# Changes to a minibinder against an Elopomorpha interleukin

The target is an interleukin from Elopomorpha.

Target sequence: MCAVLDQRTLKLTEVMKELNLLNRGVQHNGLRLNTPTSDVEECCALKALSCFRENLQLLPTANKRHQHKLTKSLKSQMIVNSVNTCSQEEIQKATCPRCDSFPKRDTKEFVRELESLLQKTYSRLVERED

Starting binder sequence: DEEEEEEEEEEDEIEEELKDLEKDIIWFFRLIIQLIRRIRRLMKGGGSHAGRRKIRREWKELRQNIYQLIPLIEKYISLKKKKKQ

This is the structural model for those sequences.
């Protein structure tokens, strides 16, 4: 008999493990990536996630399989649904920065900010289930 | 040759997307059912202010998930027609 865990929290845990595996193979070569920061407006979280996905493809890594798998996981509706807290109308009214306007950060900071988004999402879902 | 290989590669991508959409659609149905069950339980729990606010939030989430599911179904149908051509 499984606990009353949301499938979304289980998927988030799996995705964070995929990110950690990818991070172990990241090559540091001075590349800087557009990195959505934590101060992004709440209703822009999906555009931030999309920006992370776009820049994830540029990440220099020895393991393209992990990169592909993580990108695909970040497209899943379990993750997209988890990250988004706003209605479609609220999203349309929000003025969201373009992906290329976010600060460029090195690969280490990029991975850290993506992990931060996922951890924040996980915490929100766990808090709500209580 | 190159054109035939490109068409076969595109069909494989469509098939993969269909499988991903199917998983997402099934997941949404399961989530919607769980939300309905949670709302029913909350409605049995009495009429406190906190309980009523929680019920209202759950109804909002249910509505939002239904709205998100519809375009996924439309995309699935669209890709099925494209593959069938």
């Amino acid at each position: 008999m499984c606990a009353v865990l949301d499938q979304r929290t289980l998927k988030l845990t799996e995705v964070m493990k995929e990110l950690n595996l990818l991070n172990r193979g990241v090559q540091h070569n001075g590349l800087r990536l557009n990195t959505p920061t934590s101060d992004v407006e709440e209703c822009c979280a999906l555009k931030a996630l999309s920006c992370f996905r776009e820049n994830l493809q540029l990440l220099p890594t020895a393991n393209k399989r992990h990169q592909h798998k993580l990108t695909k996981s970040l497209k899943s509706q379990m993750i997209v649904n988890s990250v988004n807290t706003c209605s479609q109308e609220e999203i349309q009214k929000a003025t969201c920065p373009r992906c290329d306007s976010f600060p460029k950060r090195d690969t280490k900071e990029f991975v850290r900010e993506l992990e931060s988004l996922l951890q924040k999402t996980y915490s929100r879902l766990v808090e709500r289930e209580d | 040759d190159e054109e035939e290989e490109e068409e076969e590669e595109e069909e494989d991508e469509i098939e993969e997307e269909l499988k991903d959409l199917e998983k997402d659609i099934i997941w949404f149905f399961r989530l919607i059912i769980q939300l309905i069950r949670r709302i029913r339980r909350l409605m049995k729990g009495g009429g406190s202010h906190a309980g009523r606010r929680k019920i209202r939030r759950e109804w909002k989430e249910l509505r939002q998930n239904i709205y998100q599911l519809i375009p996924l179904i439309e995309k699935y149908i669209s890709l099925k027609k494209k593959k069938k051509q």

All structures and outcomes below are computed predictions, and none has been tested by experiment.

## 1. D20H and L31V

The first trial combines D20H and L31V and ranks worse than its parent, the starting design. In the binder's first helix, Asp20 forms a salt bridge with target Lys72, while Leu31 only grazes target Arg8 and Asn81. Histidine removes the negative charge and valine shortens the hydrophobic side chain. The variant has no reliable modelled placement, and either change could be responsible.

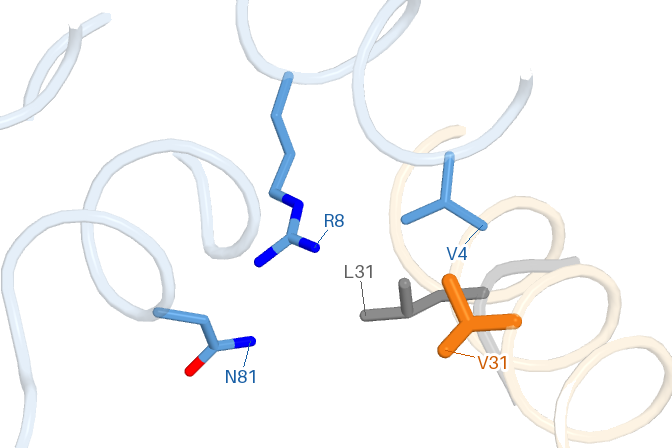
L31V near target Val4, Arg8 and Asn81, with the old side chain in gray, the new one in orange and target residues in blue. Only one of the repeated predictions is pictured each time, with dashes for its possible hydrogen bonds; only those that persist from model to model count as bonds in the text.

## 2. E58L

E58L is predicted to impair binding. Glu58, in the binder's second helix, pairs with target Arg128 in the parent. Leucine is similar in size but uncharged, so the lost salt bridge is a likely reason that the variant finds no dependable position on the target.

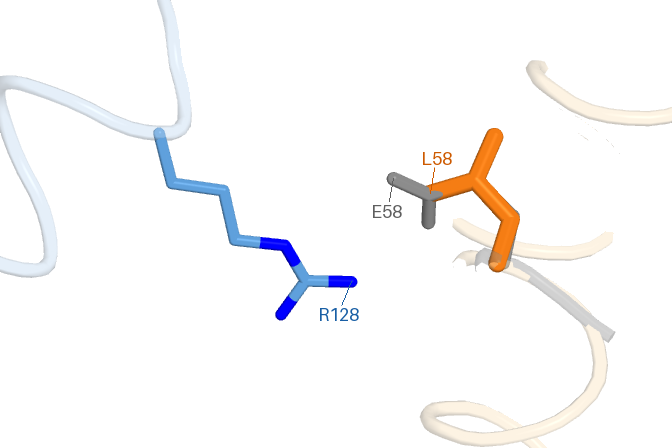
E58L beside target Arg128, with the variant laid onto the parent's pose.

## 3. N65Y

With N65Y, the modelled interaction gets weaker. Binder Asn65, also in the second helix, hydrogen bonds to target Asn81. Tyrosine can form hydrogen bonds too, but its hydroxyl lies at the far end of a rigid ring. The variant's placement is uncertain, perhaps because that ring is too bulky for the site.

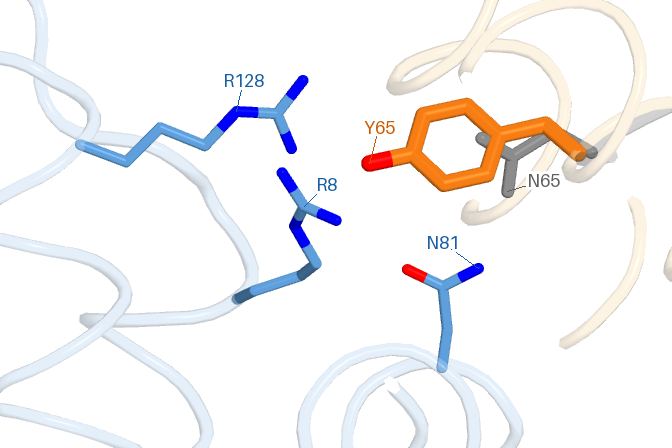
N65Y with target Arg8, Asn81 and Arg128, the variant superimposed on the parent's pose.

## 4. W27H

W27H gives a poorer predicted binder. From the binder's first helix, Trp27 hydrogen bonds to target Gln7 and rests against Arg8, Gln77, Met78 and Asn81. Histidine is smaller and more polar, and probably offers too little nonpolar surface next to target Met78. No convincing complex emerges.

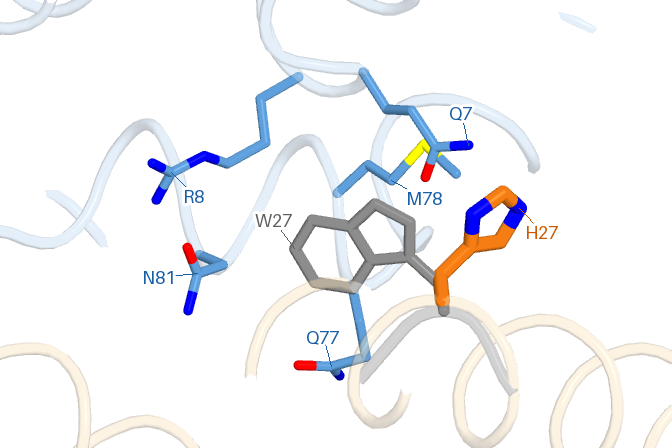
W27H among target Gln7, Arg8, Gln77, Met78 and Asn81, overlaid on the parent's pose.

## 5. Q64K

Q64K ranks about level with the parent and is not kept. Gln64, in the binder's second helix, lies against target Ser87. The lysine instead hydrogen bonds to the backbone of target Asn81 and Asn84, but brings a positive charge close to target Arg8. Binder Trp27 also loses its packing on target Gln77. These gains and losses appear to cancel.

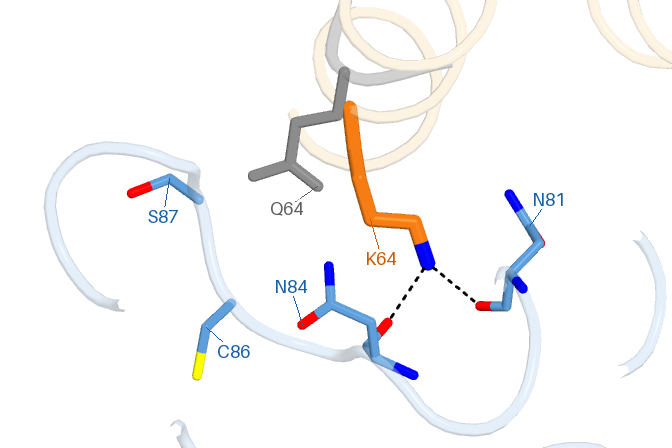
Q64K near target Asn81, Asn84, Cys86 and Ser87.

## 6. E16F

E16F is expected to hurt binding. Glu16, in the binder's first helix, joins Asp20 in forming salt bridges with target Lys72. Phenylalanine cannot pair with that charge, and the variant has no well-defined binding position. This suggests that the lysine is better served by an acid than by an aromatic ring.

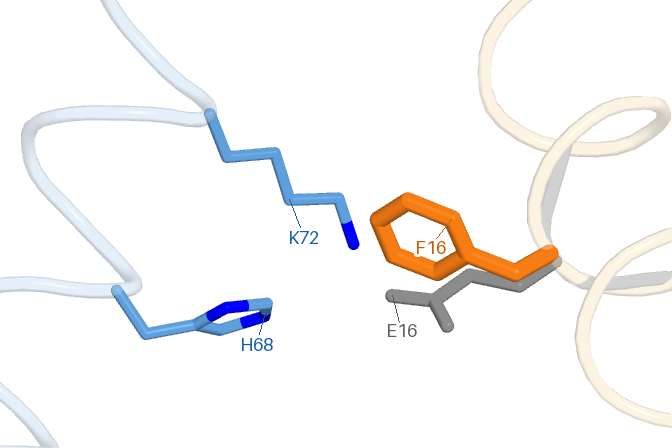
E16F with target His68 and Lys72, the variant placed on the parent's pose.

## 7. L31Q

L31Q ranks worse than the parent. Binder Leu31 makes only marginal contact with target Arg8 and Asn81, yet replacing it with a polar amide leaves the complex unresolved. Those slight contacts do not explain the result. The position may need a nonpolar side chain, either to face the target or to support the binder's own fold.

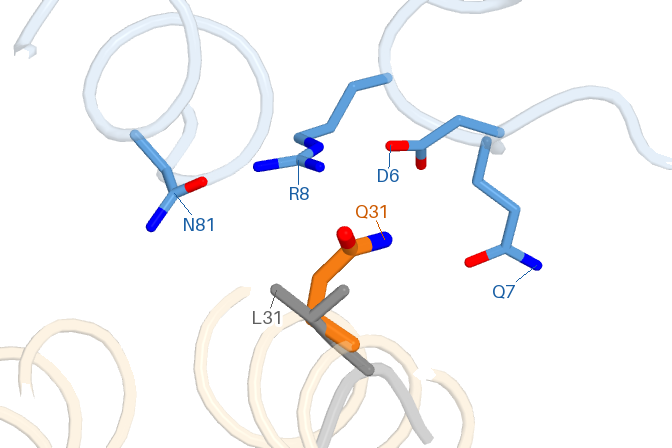
L31Q near target Asp6, Gln7, Arg8 and Asn81, shown on the parent's pose.

## 8. D24P

D24P weakens the modelled interaction. Binder Asp24 sits against target Gln77 and hydrogen bonds to its backbone. Proline has no polar side chain to keep that bond, and it tends to kink a helix, here the binder's first. Either effect could explain why the variant cannot be placed with confidence.

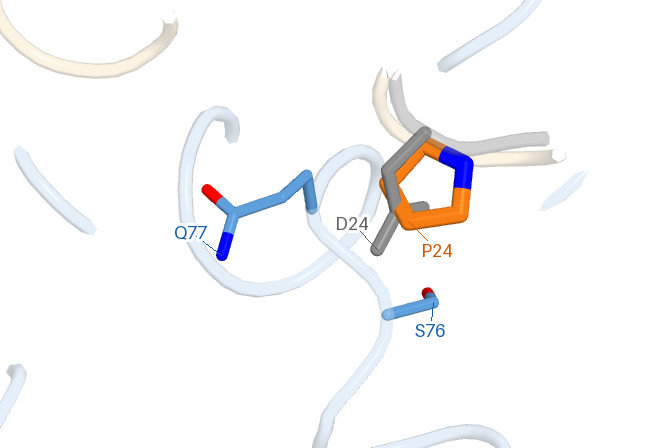
D24P beside target Ser76 and Gln77, with the variant laid onto the parent's pose.

## 9. W27M and R30K

W27M together with R30K ranks far better, and this design becomes the parent. Binder Trp27 had hydrogen bonded to target Gln7 and lain across Arg8, Gln77, Met78 and Asn81, whereas Met27 packs against target Lys11 and Met78. Nearby in the first helix, Lys30 rests on target Gln7, which Arg30 only brushed.

The binder also shifts on the target. Its Asp24 gains a hydrogen bond to target Ser76, and its Phe28 now reaches target Met78 and Asn81. A plausible reading is that methionine, nonpolar but slimmer and more flexible than tryptophan, lets the helix settle into a closer fit. The changes arrive together, however, so neither can take the credit alone.

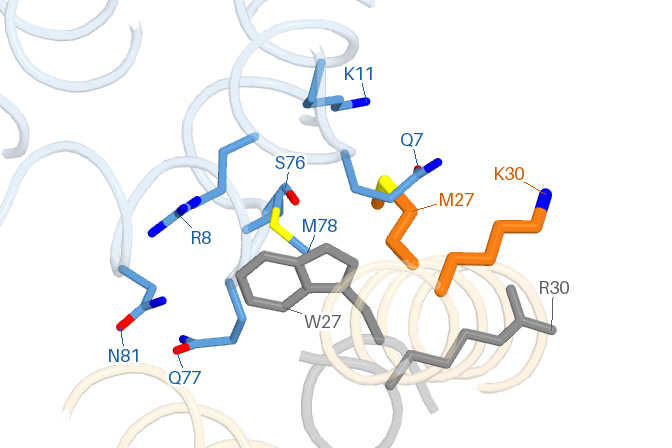
W27M and R30K with target Gln7, Arg8, Lys11, Ser76, Gln77, Met78 and Asn81.

## 10. L35I and E61Y

L35I and E61Y, made on the new parent, give a much poorer predicted binder with no settled position on the target. Binder Leu35 is only just in contact with target Arg8, while binder Glu61 forms a salt bridge with it from the second helix. Losing that charge to tyrosine is the more obvious cost, but the branching of isoleucine near the backbone could also disturb the first helix.

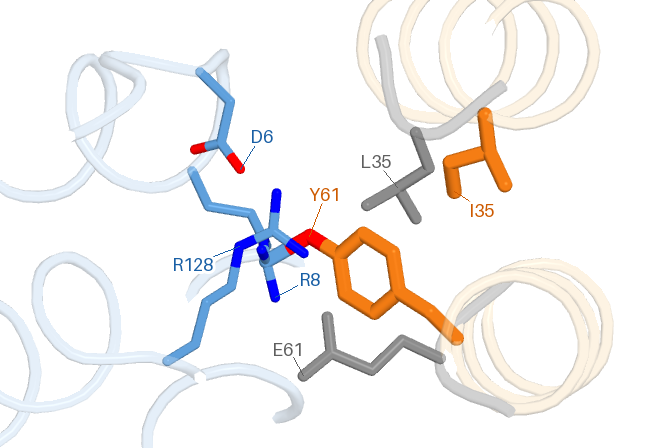
E61Y and L35I near target Asp6, Arg8 and Arg128.

## 11. D24E and L31D

The pair D24E and L31D is predicted to impair binding severely. In the parent, binder Asp24 lies against target Ser76 and Gln77, hydrogen bonding to the serine and to the glutamine's backbone. Binder Leu31 now nestles against target Asp6, Gln7, Arg8 and Met78. Glutamate may be too long for the hydrogen bonds at position 24, while aspartate at 31 replaces nonpolar packing with a negative charge near target Asp6. The complex is no longer reliably predicted, and the two effects cannot be separated.

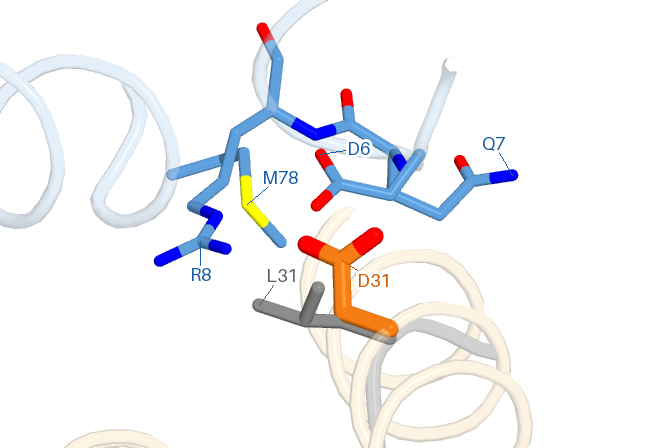
L31D among target Asp6, Gln7, Arg8 and Met78, overlaid on the parent's pose.

## 12. E3P

E3P leaves the ranking essentially unchanged, and the parent stays. Position 3 lies at the start of the binder's first helix, and neither glutamate nor proline makes a lasting contact with the target. Helices generally tolerate proline in their first turn. Binder Asp24 loses its packing on target Gln77, with no evident cost.

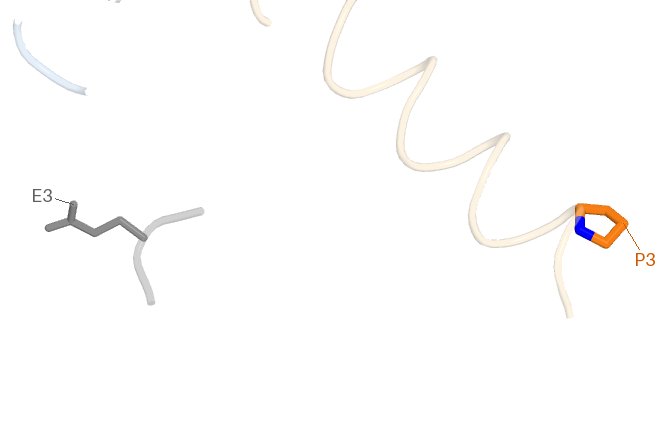
E3P with the old binder laid onto the new pose and no target residue close enough to be drawn.

## 13. Q34K and R38E

With Q34K and R38E, the modelled interaction gets much weaker. Both lie in the binder's first helix, where Gln34 contacts target Asp6 and hydrogen bonds to the backbone of target Gln7. Binder Arg38 forms a salt bridge with the same Asp6, despite being near the positive charges of target Arg8 and Arg128.

Reversing the charge at 38 might suit those arginines, but it would also set an acid against Asp6, and lysine at 34 may not reproduce the backbone bond. The variant yields no trustworthy complex in which to check either idea.

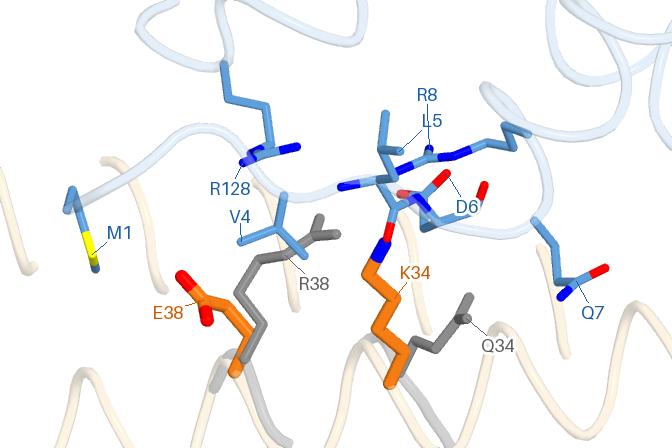
R38E and Q34K with target Met1, Val4, Leu5, Asp6, Gln7, Arg8 and Arg128, shown on the parent's pose.

## 14. E6Q and D24M

E6Q with D24M ranks far worse and leaves the binder's placement in doubt. Binder Glu6 has no persistent contact with the target, so suspicion falls on position 24, although this trial does not isolate it. Methionine cannot replace the hydrogen bonds from binder Asp24 to target Ser76 and the Gln77 backbone. Taken with the proline and glutamate variants, this suggests a need for a short, polar side chain.

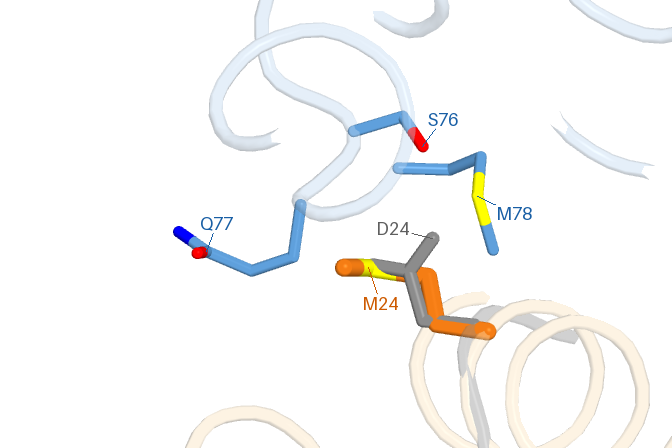
D24M near target Ser76, Gln77 and Met78, the variant superimposed on the parent's pose.

## 15. E16W and K54R

E16W and K54R together are expected to hurt binding substantially. Binder Trp16 packs against target Lys72 in place of the salt bridge from Glu16. In the binder's second helix, Arg54 hydrogen bonds to the backbone of target Glu129, where Lys54 had only skimmed target Arg128.

Elsewhere, binder Asp20 loses its own salt bridge to target Lys72, and binder Asp24 loses its hydrogen bonds to target Ser76 and Gln77. Binder Arg57 also comes close to the like charge of target Arg128. The new contacts seem too little to offset these costs. The result agrees with trial 6 on aromatic residues at position 16, though K54R may contribute.

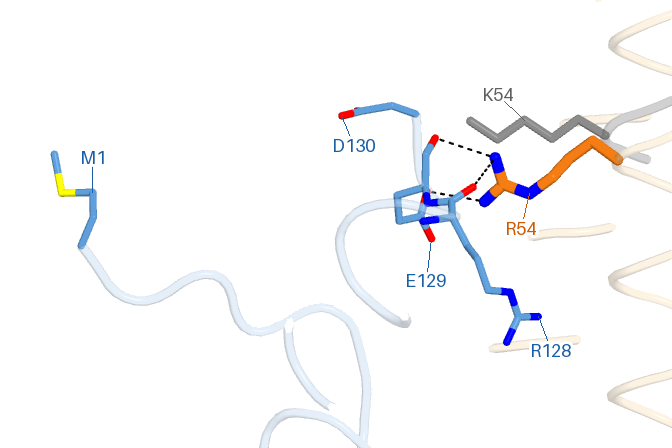
K54R near target Met1, Arg128, Glu129 and Asp130.

## 16. M27Q and L31F

Combining M27Q and L31F produces a far poorer predicted binder, without a credible placement. In the parent, binder Met27 lies against target Lys11 and Met78, and binder Leu31 against target Asp6, Gln7, Arg8 and Met78. Glutamine keeps roughly the length of methionine but is polar, while phenylalanine stays nonpolar but adds rigid bulk. Either could spoil the shared packing around target Met78.

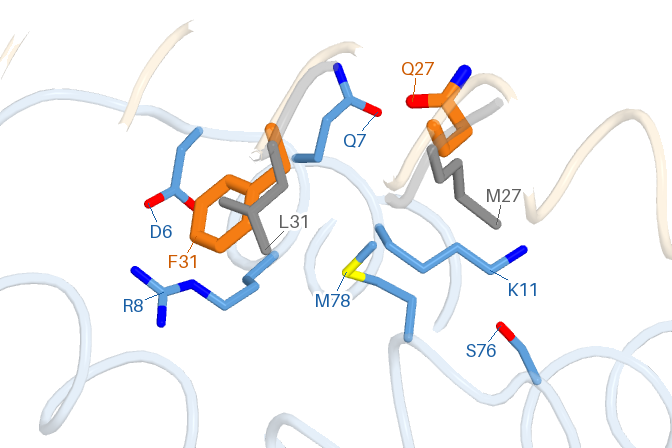
L31F and M27Q with target Asp6, Gln7, Arg8, Lys11, Ser76 and Met78, overlaid on the parent's pose.

## 17. L31K and R41H

L31K with R41H is predicted to impair binding greatly, and the complex is again unresolved. Binder Arg41 makes no regular contact with the target, which makes the loss of binder Leu31 the likelier cause. Lysine could in principle pair with target Asp6, but it would also put a positive charge beside target Arg8 and the nonpolar Met78. Every variant replacing Leu31 has ranked worse, although only L31Q tests the position alone.

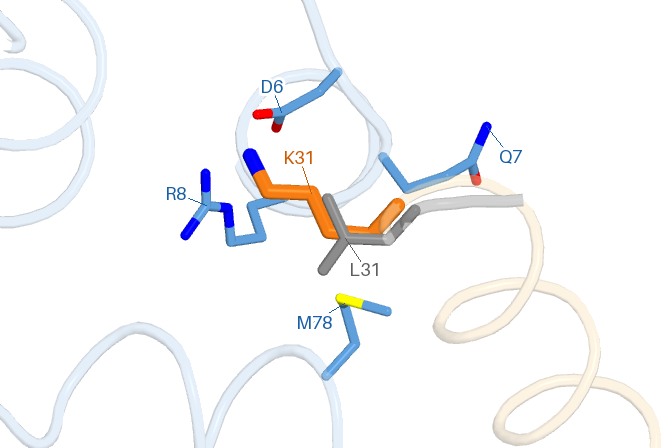
L31K among target Asp6, Gln7, Arg8 and Met78, the variant placed on the parent's pose.

## 18. P71E

P71E ranks better and is carried forward as the parent. Neither proline nor glutamate at this position in the binder's second helix keeps any contact with the target, so the effect appears indirect. Binder Gln68 now packs on target Gln77 and hydrogen bonds to target Asn81, while binder Asn65 gives up its bond to Asn81. Binder Arg57 gains a hydrogen bond to the backbone of target Arg128. Removing a proline may let the helix adopt a more regular shape and present these side chains better.

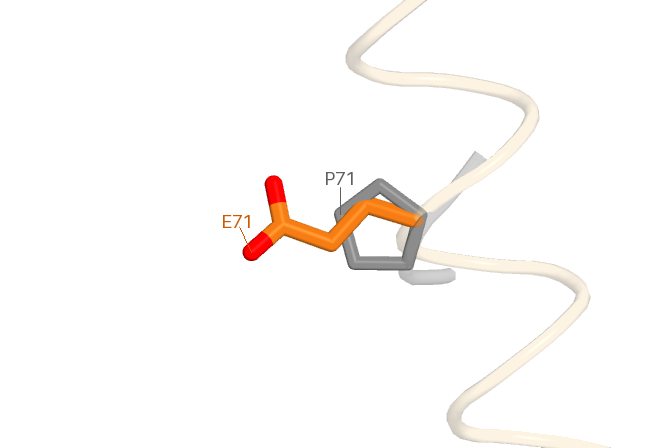
P71E, with no target residue near enough to be drawn.

## 19. A50R and E61D

A50R with E61D makes no appreciable difference to the ranking and is not adopted. Binder Ala50 has no lasting target contact, whereas Arg50 reaches from the second helix to form a salt bridge with target Asp130. Binder Asp61 keeps the salt bridges that Glu61 makes with target Arg8 and Arg128, suggesting that charge matters more than length here. Binder Arg38 loses a hydrogen bond to the backbone of target Leu5, which may offset the added charge pair.

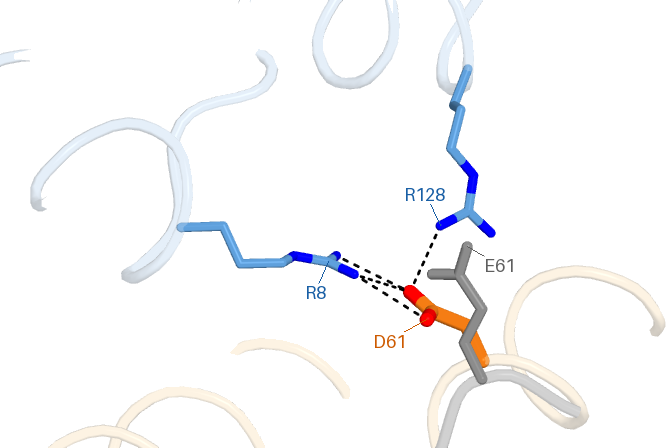
E61D with target Arg8 and Arg128.

## The resulting design

The best design is the one from trial 18, carrying W27M, R30K and P71E. It ranks far better than the starting design, and its interface is predicted with confidence.

Final binder sequence: DEEEEEEEEEEDEIEEELKDLEKDIIMFFKLIIQLIRRIRRLMKGGGSHAGRRKIRREWKELRQNIYQLIELIEKYISLKKKKKQ

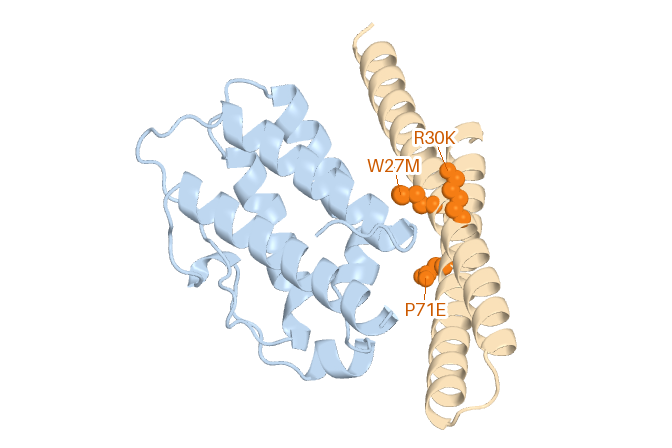
The whole final complex, with the target in pale blue, the binder in pale orange and the side chains that differ from the start as orange spheres.

## What the predictions favor against this target

At the centre of the interface, the predictions favor nonpolar side chains around target Met78, supplied by binder Met27, Phe28 and Leu31. Methionine at 27 comes with the largest gain, shared with Lys30, which lies against target Gln7. Leucine is the preferred residue of those tried at 31. Variants with polar residues at either 27 or 31, or with smaller, bulkier or charged residues at 31, all rank worse, though most carry a second change.

Around this centre, the predictions favor acids at binder positions 16 and 20 for target Lys72, and either glutamate or aspartate at 61 for target Arg8 and Arg128. Binder Asp24 offers a short hydrogen-bonding group to target Ser76, while binder Gln34 and Arg38 hold the stretch from target Leu5 to Gln7. In the second helix, binder Gln68 bonds to target Gln77 and Asn81, and binder Leu72 rests on Gln77. Binder Glu58 matters in the starting design, but its salt bridge is absent from the final complex, so its role there is uncertain.

The changes to avoid are those that trade these charges for aromatic or other nonpolar groups, put a bulky ring at binder position 65, or place proline in the body of a binding helix. An added hydrogen bond or salt bridge at the edge brings no predicted gain in the trials where existing contacts are lost along with it.